Client: The target is the SUI1 domain-containing protein from leotiomyceta.

Target sequence: MSIENLKSHDPFADADEDTGETKQSQDYIHIRIQQRNGRKTLTTVQGLPKKFDQKKILKVIKKKFACNGTIVADTEMGEVIQLQGDQRKDVQEFLTDKKEGLELDAKTIKVHGF

Starting antibody Fv, with heavy (HC) and light (LC) chains each numbered sequentially: VH: EVKLVESGGGLVQPGGSLKLSCATSGFTIDDYWMYWVRQNSEKRLEWVAFISTDENSTFYADIVKGRFTISRDNAKNTLYLQMSRLKSEDTAMYYCTRLVELEASPAVLVNTLHDWGQGTLVTVSA VL: DIQMTQTTSSLSASLGDRVTISCRASQDIYKFLNWYQQKPDGTVKLLIFYASRLQSGVPSRFSGSGSGTDYSLTISNLEQEDIATYFCQQVDNSPVTFGGGTKLEIL

A model of the two together, with the target as the first chain:
Amino acid sequence: MSIENLKSHDPFADADEDTGETKQSQDYIHIRIQQRNGRKTLTTVQGLPKKFDQKKILKVIKKKFACNGTIVADTEMGEVIQLQGDQRKDVQEFLTDKKEGLELDAKTIKVHGF
Amino acid sequence: EVKLVESGGGLVQPGGSLKLSCATSGFTIDDYWMYWVRQNSEKRLEWVAFISTDENSTFYADIVKGRFTISRDNAKNTLYLQMSRLKSEDTAMYYCTRLVELEASPAVLVNTLHDWGQGTLVTVSA
Amino acid sequence: DIQMTQTTSSLSASLGDRVTISCRASQDIYKFLNWYQQKPDGTVKLLIFYASRLQSGVPSRFSGSGSGTDYSLTISNLEQEDIATYFCQQVDNSPVTFGGGTKLEIL
Repeated sequence: MSIENLKSHDPFADADEDTGETKQSQDYIHIRIQQRNGRKTLTTVQGLPKKFDQKKILKVIKKKFACNGTIVADTEMGEVIQLQGDQRKDVQEFLTDKKEGLELDAKTIKVHGF
Repeated sequence: EVKLVESGGGLVQPGGSLKLSCATSGFTIDDYWMYWVRQNSEKRLEWVAFISTDENSTFYADIVKGRFTISRDNAKNTLYLQMSRLKSEDTAMYYCTRLVELEASPAVLVNTLHDWGQGTLVTVSA
Repeated sequence: DIQMTQTTSSLSASLGDRVTISCRASQDIYKFLNWYQQKPDGTVKLLIFYASRLQSGVPSRFSGSGSGTDYSLTISNLEQEDIATYFCQQVDNSPVTFGGGTKLEIL
């Protein structure tokens, strides 16, 4: 899968990346798990670079991990991908994979516990 | 009304064993992550073990690994802590707690140790 | 492991006072910090979650603030029922860890 298929065609997302200024709440991409009351564990992914199209990424992730997921908008965190289950390892591998993933630097990713 | 009641504490010699129970009511225990947290004589709180909604996912503090086993019986709505090879540093008040997520914003879910029992005292003394 | 430090272990104040209890994390915890109240009888309840969000049923005289590594709990118009030990807890990363507690006494 080509990383170019996952990039945003939104001109504002590309312009933000080109200027070196981001609208992300943090310098890092955060992968967390949360217990949902009465439900299975939830994995959240926040802070993806704006050059990526979150909806395209979610579609690929849902197929690749065979899990449910959605995107939630937040005024502080921006768009947050939410995945059903503990997908922390699979997400981290996808974000850093040079062949079928986003080719992100592992130093920009923080994986949080439970 | 959510209720958690610990029992099974007592005085035990070093090397001994105890099994703690936490009887719960007002919720379905297998829907929540459940914790054991202890408070030592210096009043410091530390987590001991927790069990996720899937019993295959159990976690332990390093200082109790291999000696303690957390489990639950969903039919009885009861959480357990089997303690073996007890040491003097295991002396503490042991609390059963229920982890509940609270929403700070639509995308921010925060885990809290929301409901606590009154505790059961374990004393390990020669 | 993320170390949580409450440097003040005991605090004395008068009824009606405003008190502030500090909590410092060994690394950024991104506001994933909770405050708990433990009454003298051992009863524990959640006061504040996500650094500043007031739990349901908690009086508005309690408030929380902070970001990064530095957090605080403020109690305004101190009341007799506020005699307790207050613990911070980070929930940013496993294992969850607690501060050492701050015991509040009323003169």

Consultant: All structures here are computed, so every effect on binding is a prediction, not a measurement.

Client: What happens with HC Y35D, L99V and P106K plus LC F32I?

Consultant: Predicted binding is essentially unchanged, so the starting design remains the parent. HC D35 largely gives up the tyrosine's packing on target F114, while HC V99 keeps the leucine's contacts and adds a backbone hydrogen bond to target Q35. LC I32 still rests against target R32, and HC 106 stays peripheral. Gains and losses may cancel.

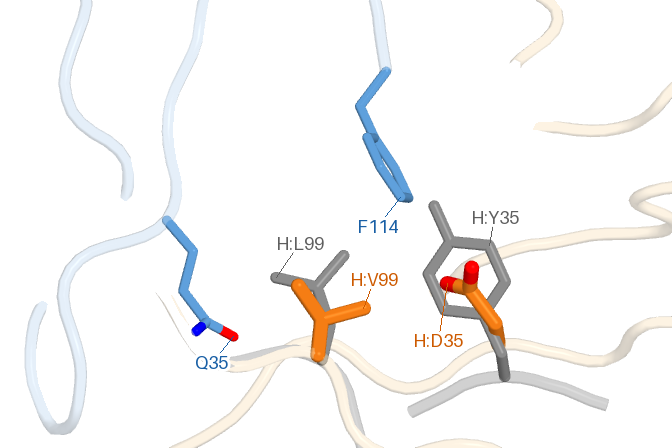
HC L99V and Y35D are shown with target Q35 and F114, with old side chains gray, new ones orange and target residues blue. Each close-up shows one of several predicted models, with close polar atoms joined by dashes; the text follows the consensus of the predictions, so the two can differ.

Client: And HC E101Q and L109N with LC F32Y and S52K?

Consultant: This variant ranks better and becomes the parent. HC Q101 shifts its hydrogen bond from the backbone of target R36 to that of Q35. HC N109 bonds to target Q34 through its side chain, where leucine used its backbone. Amides plausibly suit this glutamine-rich strand, though no substitution is isolated. LC Y32 keeps packing on target R32, and LC K52 makes no steady contact. Elsewhere, the HC A107 backbone gains a hydrogen bond to target D74.

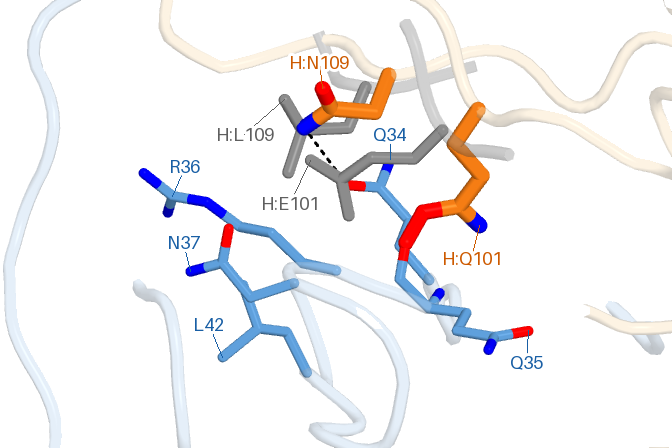
HC E101Q and L109N appear beside target Q34, Q35, R36, N37 and L42.

Client: How do HC H114L and LC N93D fare?

Consultant: Predicted binding is improved, and both carry forward. LC D93, like the asparagine, packs on target H112 and bonds to the G113 backbone. HC 114 has no steady contact either way, so the contacts don't explain the gain.

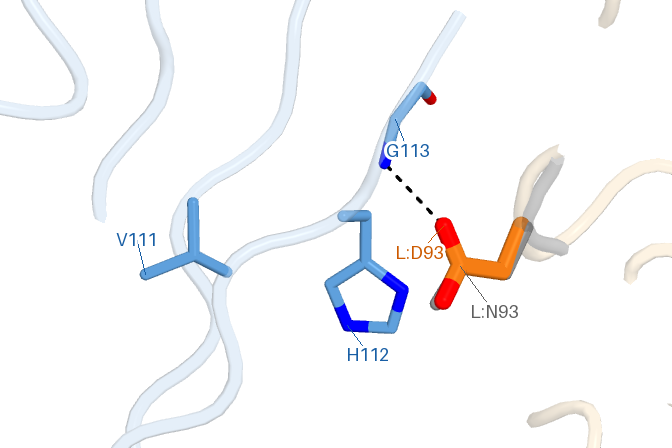
LC N93D is shown with target V111, H112 and G113.

Client: What about HC T53L and Q101D with LC D28K and D92T?

Consultant: It scores far below the parent, with no reliable binding pose. LC D92 had formed a salt bridge with target R32 and hydrogen bonds to H112, and threonine lacks its charge. Aspartate at HC 101 may be too short to reach the target backbone around Q35. HC T53 and LC D28 had little or no contact, but any of these substitutions could contribute.

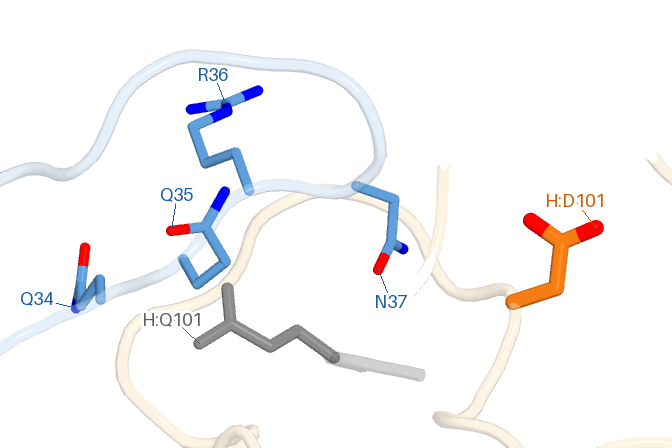
HC Q101D is overlaid on the parent's pose near target Q34, Q35, R36 and N37.

Client: And HC S105D and N109R with LC Q27L and Y30T?

Consultant: It ranks far worse and cannot be placed confidently on the target. HC S105 had bonded to target D74, which would likely repel an aspartate. Arginine may crowd target Q34, the partner of HC N109. LC Y30 had packed on target H30 and H112 and bonded to K110, a span threonine probably cannot cover. LC Q27 only grazed target K110.

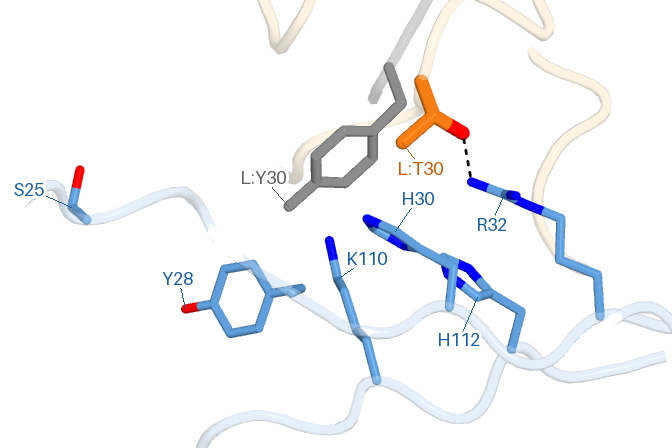
LC Y30T is drawn with target S25, Y28, H30, R32, K110 and H112.

Client: What does LC Y32E do alone?

Consultant: Predicted binding is sharply reduced, and no convincing pose emerges. Glutamate might seem a natural partner for target R32, but tyrosine was packing against that arginine. Since phenylalanine and isoleucine also pack there, a nonpolar surface seems to matter more than an opposite charge.

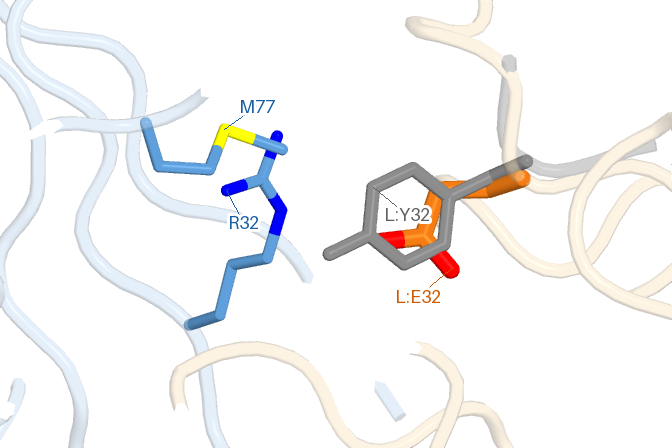
LC Y32E is shown near target R32 and M77.

Client: How about HC W33L, V100P and S105N with LC D92I?

Consultant: This variant underperforms heavily in silico, leaving the pose uncertain. HC W33 had spread across target Q35 and F114, and leucine offers less surface. Isoleucine at LC 92 cannot form the salt bridge to target R32. Proline could distort the loop at HC 100, and asparagine could disturb the bond from HC 105 to target D74. Their shares can't be separated.

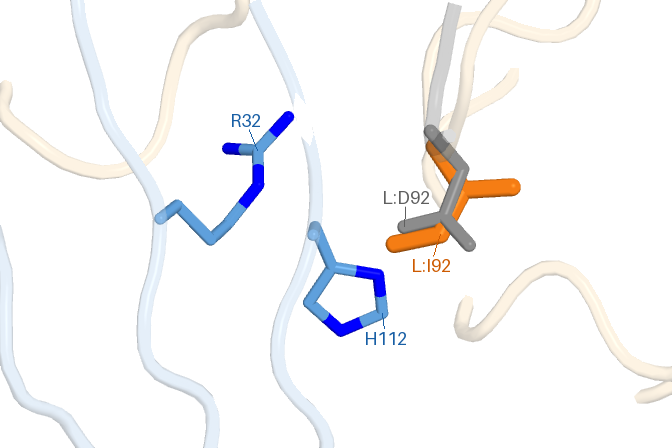
LC D92I appears with target R32 and H112.

Client: And HC W33R and A104P with LC Y30F and S94R?

Consultant: It ranks worse. HC R33 bonds to target Q35 but loses the tryptophan's packing on Q35 and F114. LC F30, lacking a hydroxyl, loses the bond to target K110 and also leaves H112. HC 104 stays out of contact, while the bond from HC A107 to target D74 disappears. New links from LC R94 to the target G113 backbone and from HC E103 to target R36 apparently don't compensate.

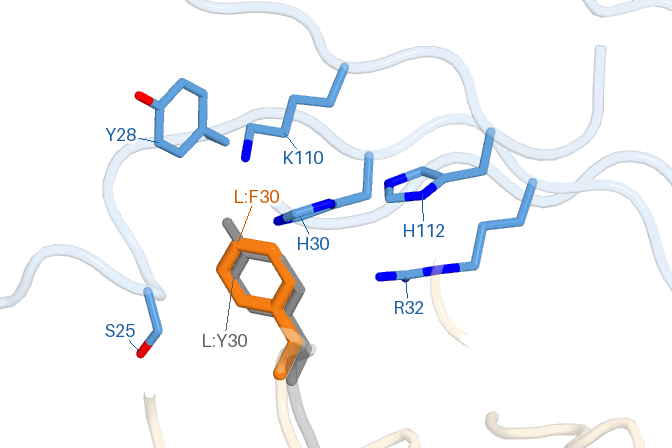
LC Y30F is displayed among target S25, Y28, H30, R32, K110 and H112.

Client: What comes of HC P106T with LC D28N, Y32N and D93G?

Consultant: It scores far below the parent, without a trustworthy pose. A small polar residue at LC 32 probably packs poorly on target R32, and glycine removes the LC 93 side chain beside target H112. HC P106 only brushed the target but may have stiffened its loop. LC D28 had no steady contact.

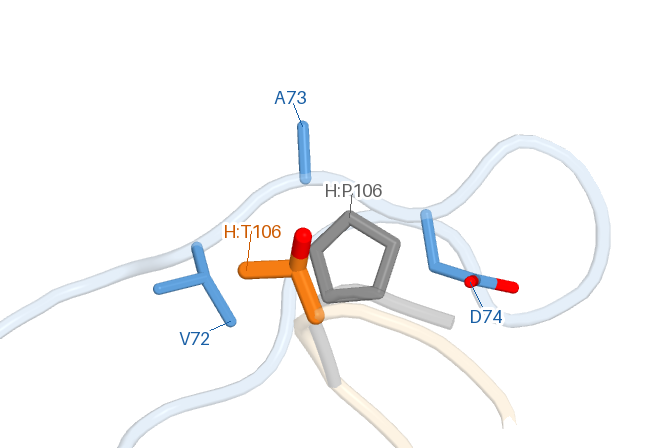
HC P106T is shown by target V72, A73 and D74.

Client: And HC V100H by itself?

Consultant: Predicted binding is reduced. Valine only skimmed target N37, and histidine makes no steady contact. The bond from HC A107 to target D74 is lost too, suggesting that the larger residue shifts the CDR-H3 loop.

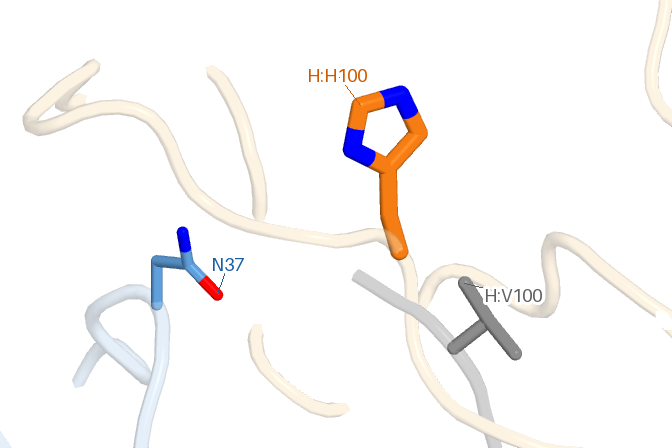
HC V100H is drawn with target N37.

Client: What about HC N111R?

Consultant: It outperforms the parent in silico and takes its place. Asparagine scarcely reached target F114, whereas arginine packs on it and hydrogen-bonds to its backbone. A long side chain with a donor at its tip seems well matched to this end of the target chain.

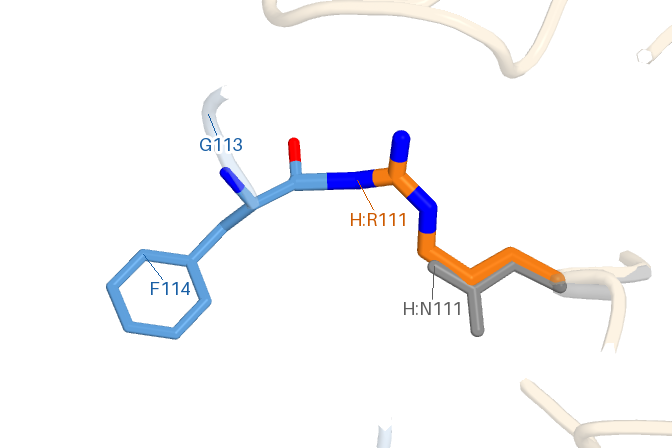
HC N111R appears beside target G113 and F114.

Client: And HC T112V?

Consultant: Predicted binding is about unchanged, so the parent stays. Neither of these similarly shaped residues makes steady contact with the target.

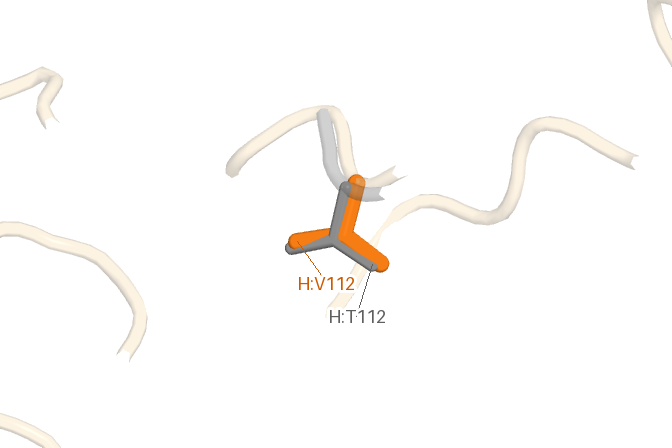
HC T112V is shown with no target residue close enough to draw.

Client: How do HC I29V and A104L compare?

Consultant: The pair ranks worse. Neither position holds a target contact before or after, so the effect is probably indirect. The HC P106 backbone gains a bond to target Q82 while HC A107 loses its bond to target D74, consistent with a displaced loop.

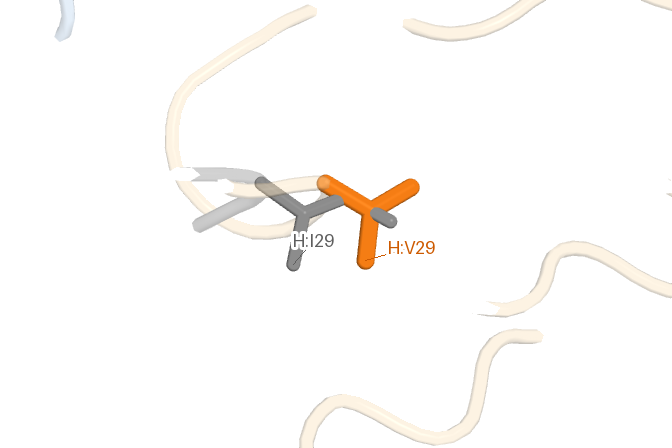
HC I29V is pictured with no target residue within drawing range.

Client: What about HC V108L, N109L and R111N with LC Y32F?

Consultant: It scores far below the parent. HC 109, HC 111 and LC 32 revert to their starting residues. HC L109 packs on target Q34 and R36 but loses the hydrogen bond to Q34, HC N111 gives up most contact with target F114, and the bond from HC A107 to target D74 goes again. HC L108 and LC F32 still pack on target M77 and R32, respectively, so the lost polar contacts are the likelier cause.

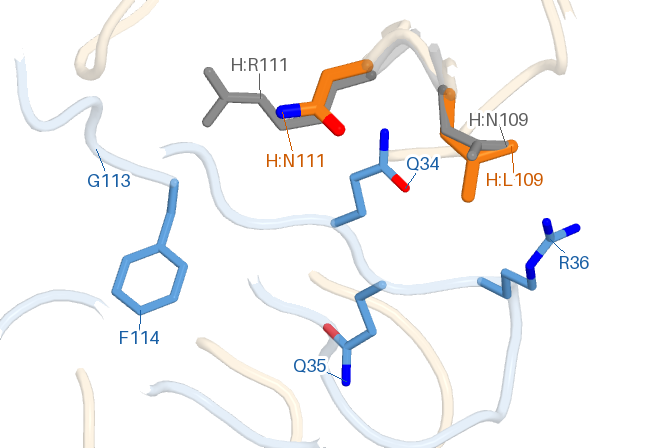
HC N109L and R111N are shown with target Q34, Q35, R36, G113 and F114.

Client: And HC F59L and R111G with LC Y32R and Y50R?

Consultant: Predicted binding is greatly reduced, with no dependable pose. HC F59 and R111 had both packed on target F114, and their replacements are smaller. Arginine at LC 32 would face the like charge of target R32, and LC Y50R replaces a tyrosine that bonded to target E76. No single cause is isolated.

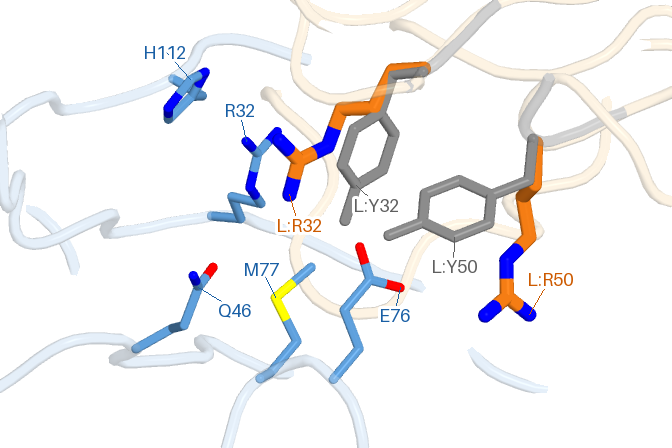
LC Y32R and Y50R are overlaid on the parent's pose with target R32, Q46, E76, M77 and H112.

Client: Which design comes out best overall?

Consultant: The one carrying HC E101Q, L109N, N111R and H114L with LC F32Y, S52K and N93D. It ranks far better than the start, and its predicted interface is moderately confident.

Final sequence: VH: EVKLVESGGGLVQPGGSLKLSCATSGFTIDDYWMYWVRQNSEKRLEWVAFISTDENSTFYADIVKGRFTISRDNAKNTLYLQMSRLKSEDTAMYYCTRLVQLEASPAVNVRTLLDWGQGTLVTVSA VL: DIQMTQTTSSLSASLGDRVTISCRASQDIYKYLNWYQQKPDGTVKLLIFYAKRLQSGVPSRFSGSGSGTDYSLTISNLEQEDIATYFCQQVDDSPVTFGGGTKLEIL

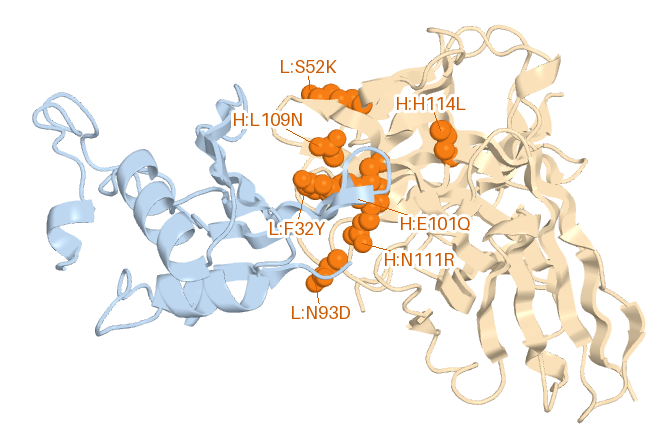
The final complex shows the target in pale blue, the binder in pale orange and side chains differing from the start as orange spheres.

Client: What does this target want from a binder?

Consultant: The predictions favor large side chains around target F114: arginine at HC 111, supported by its own variant, alongside aromatic HC W33 and F59. Target Q34 and Q35 appear to suit amides at HC 109 and 101. Target R32 is best met by a packing residue such as tyrosine at LC 32, with the salt bridge coming from LC D92. LC Y30 supplies a ring for target H30 and a hydroxyl for K110, while LC K31 and Y50 engage target E76. HC S105 and the A107 backbone hold target D74.

The predictions argue against glutamate at LC 32 and histidine at HC 100. From combined substitutions, they also caution against removing the LC 92 acid, replacing HC W33 or LC Y30, and placing like charges opposite target R32 or D74. Even residues outside the interface need care, because losing the bond from HC A107 to target D74 repeatedly accompanies reduced predicted binding.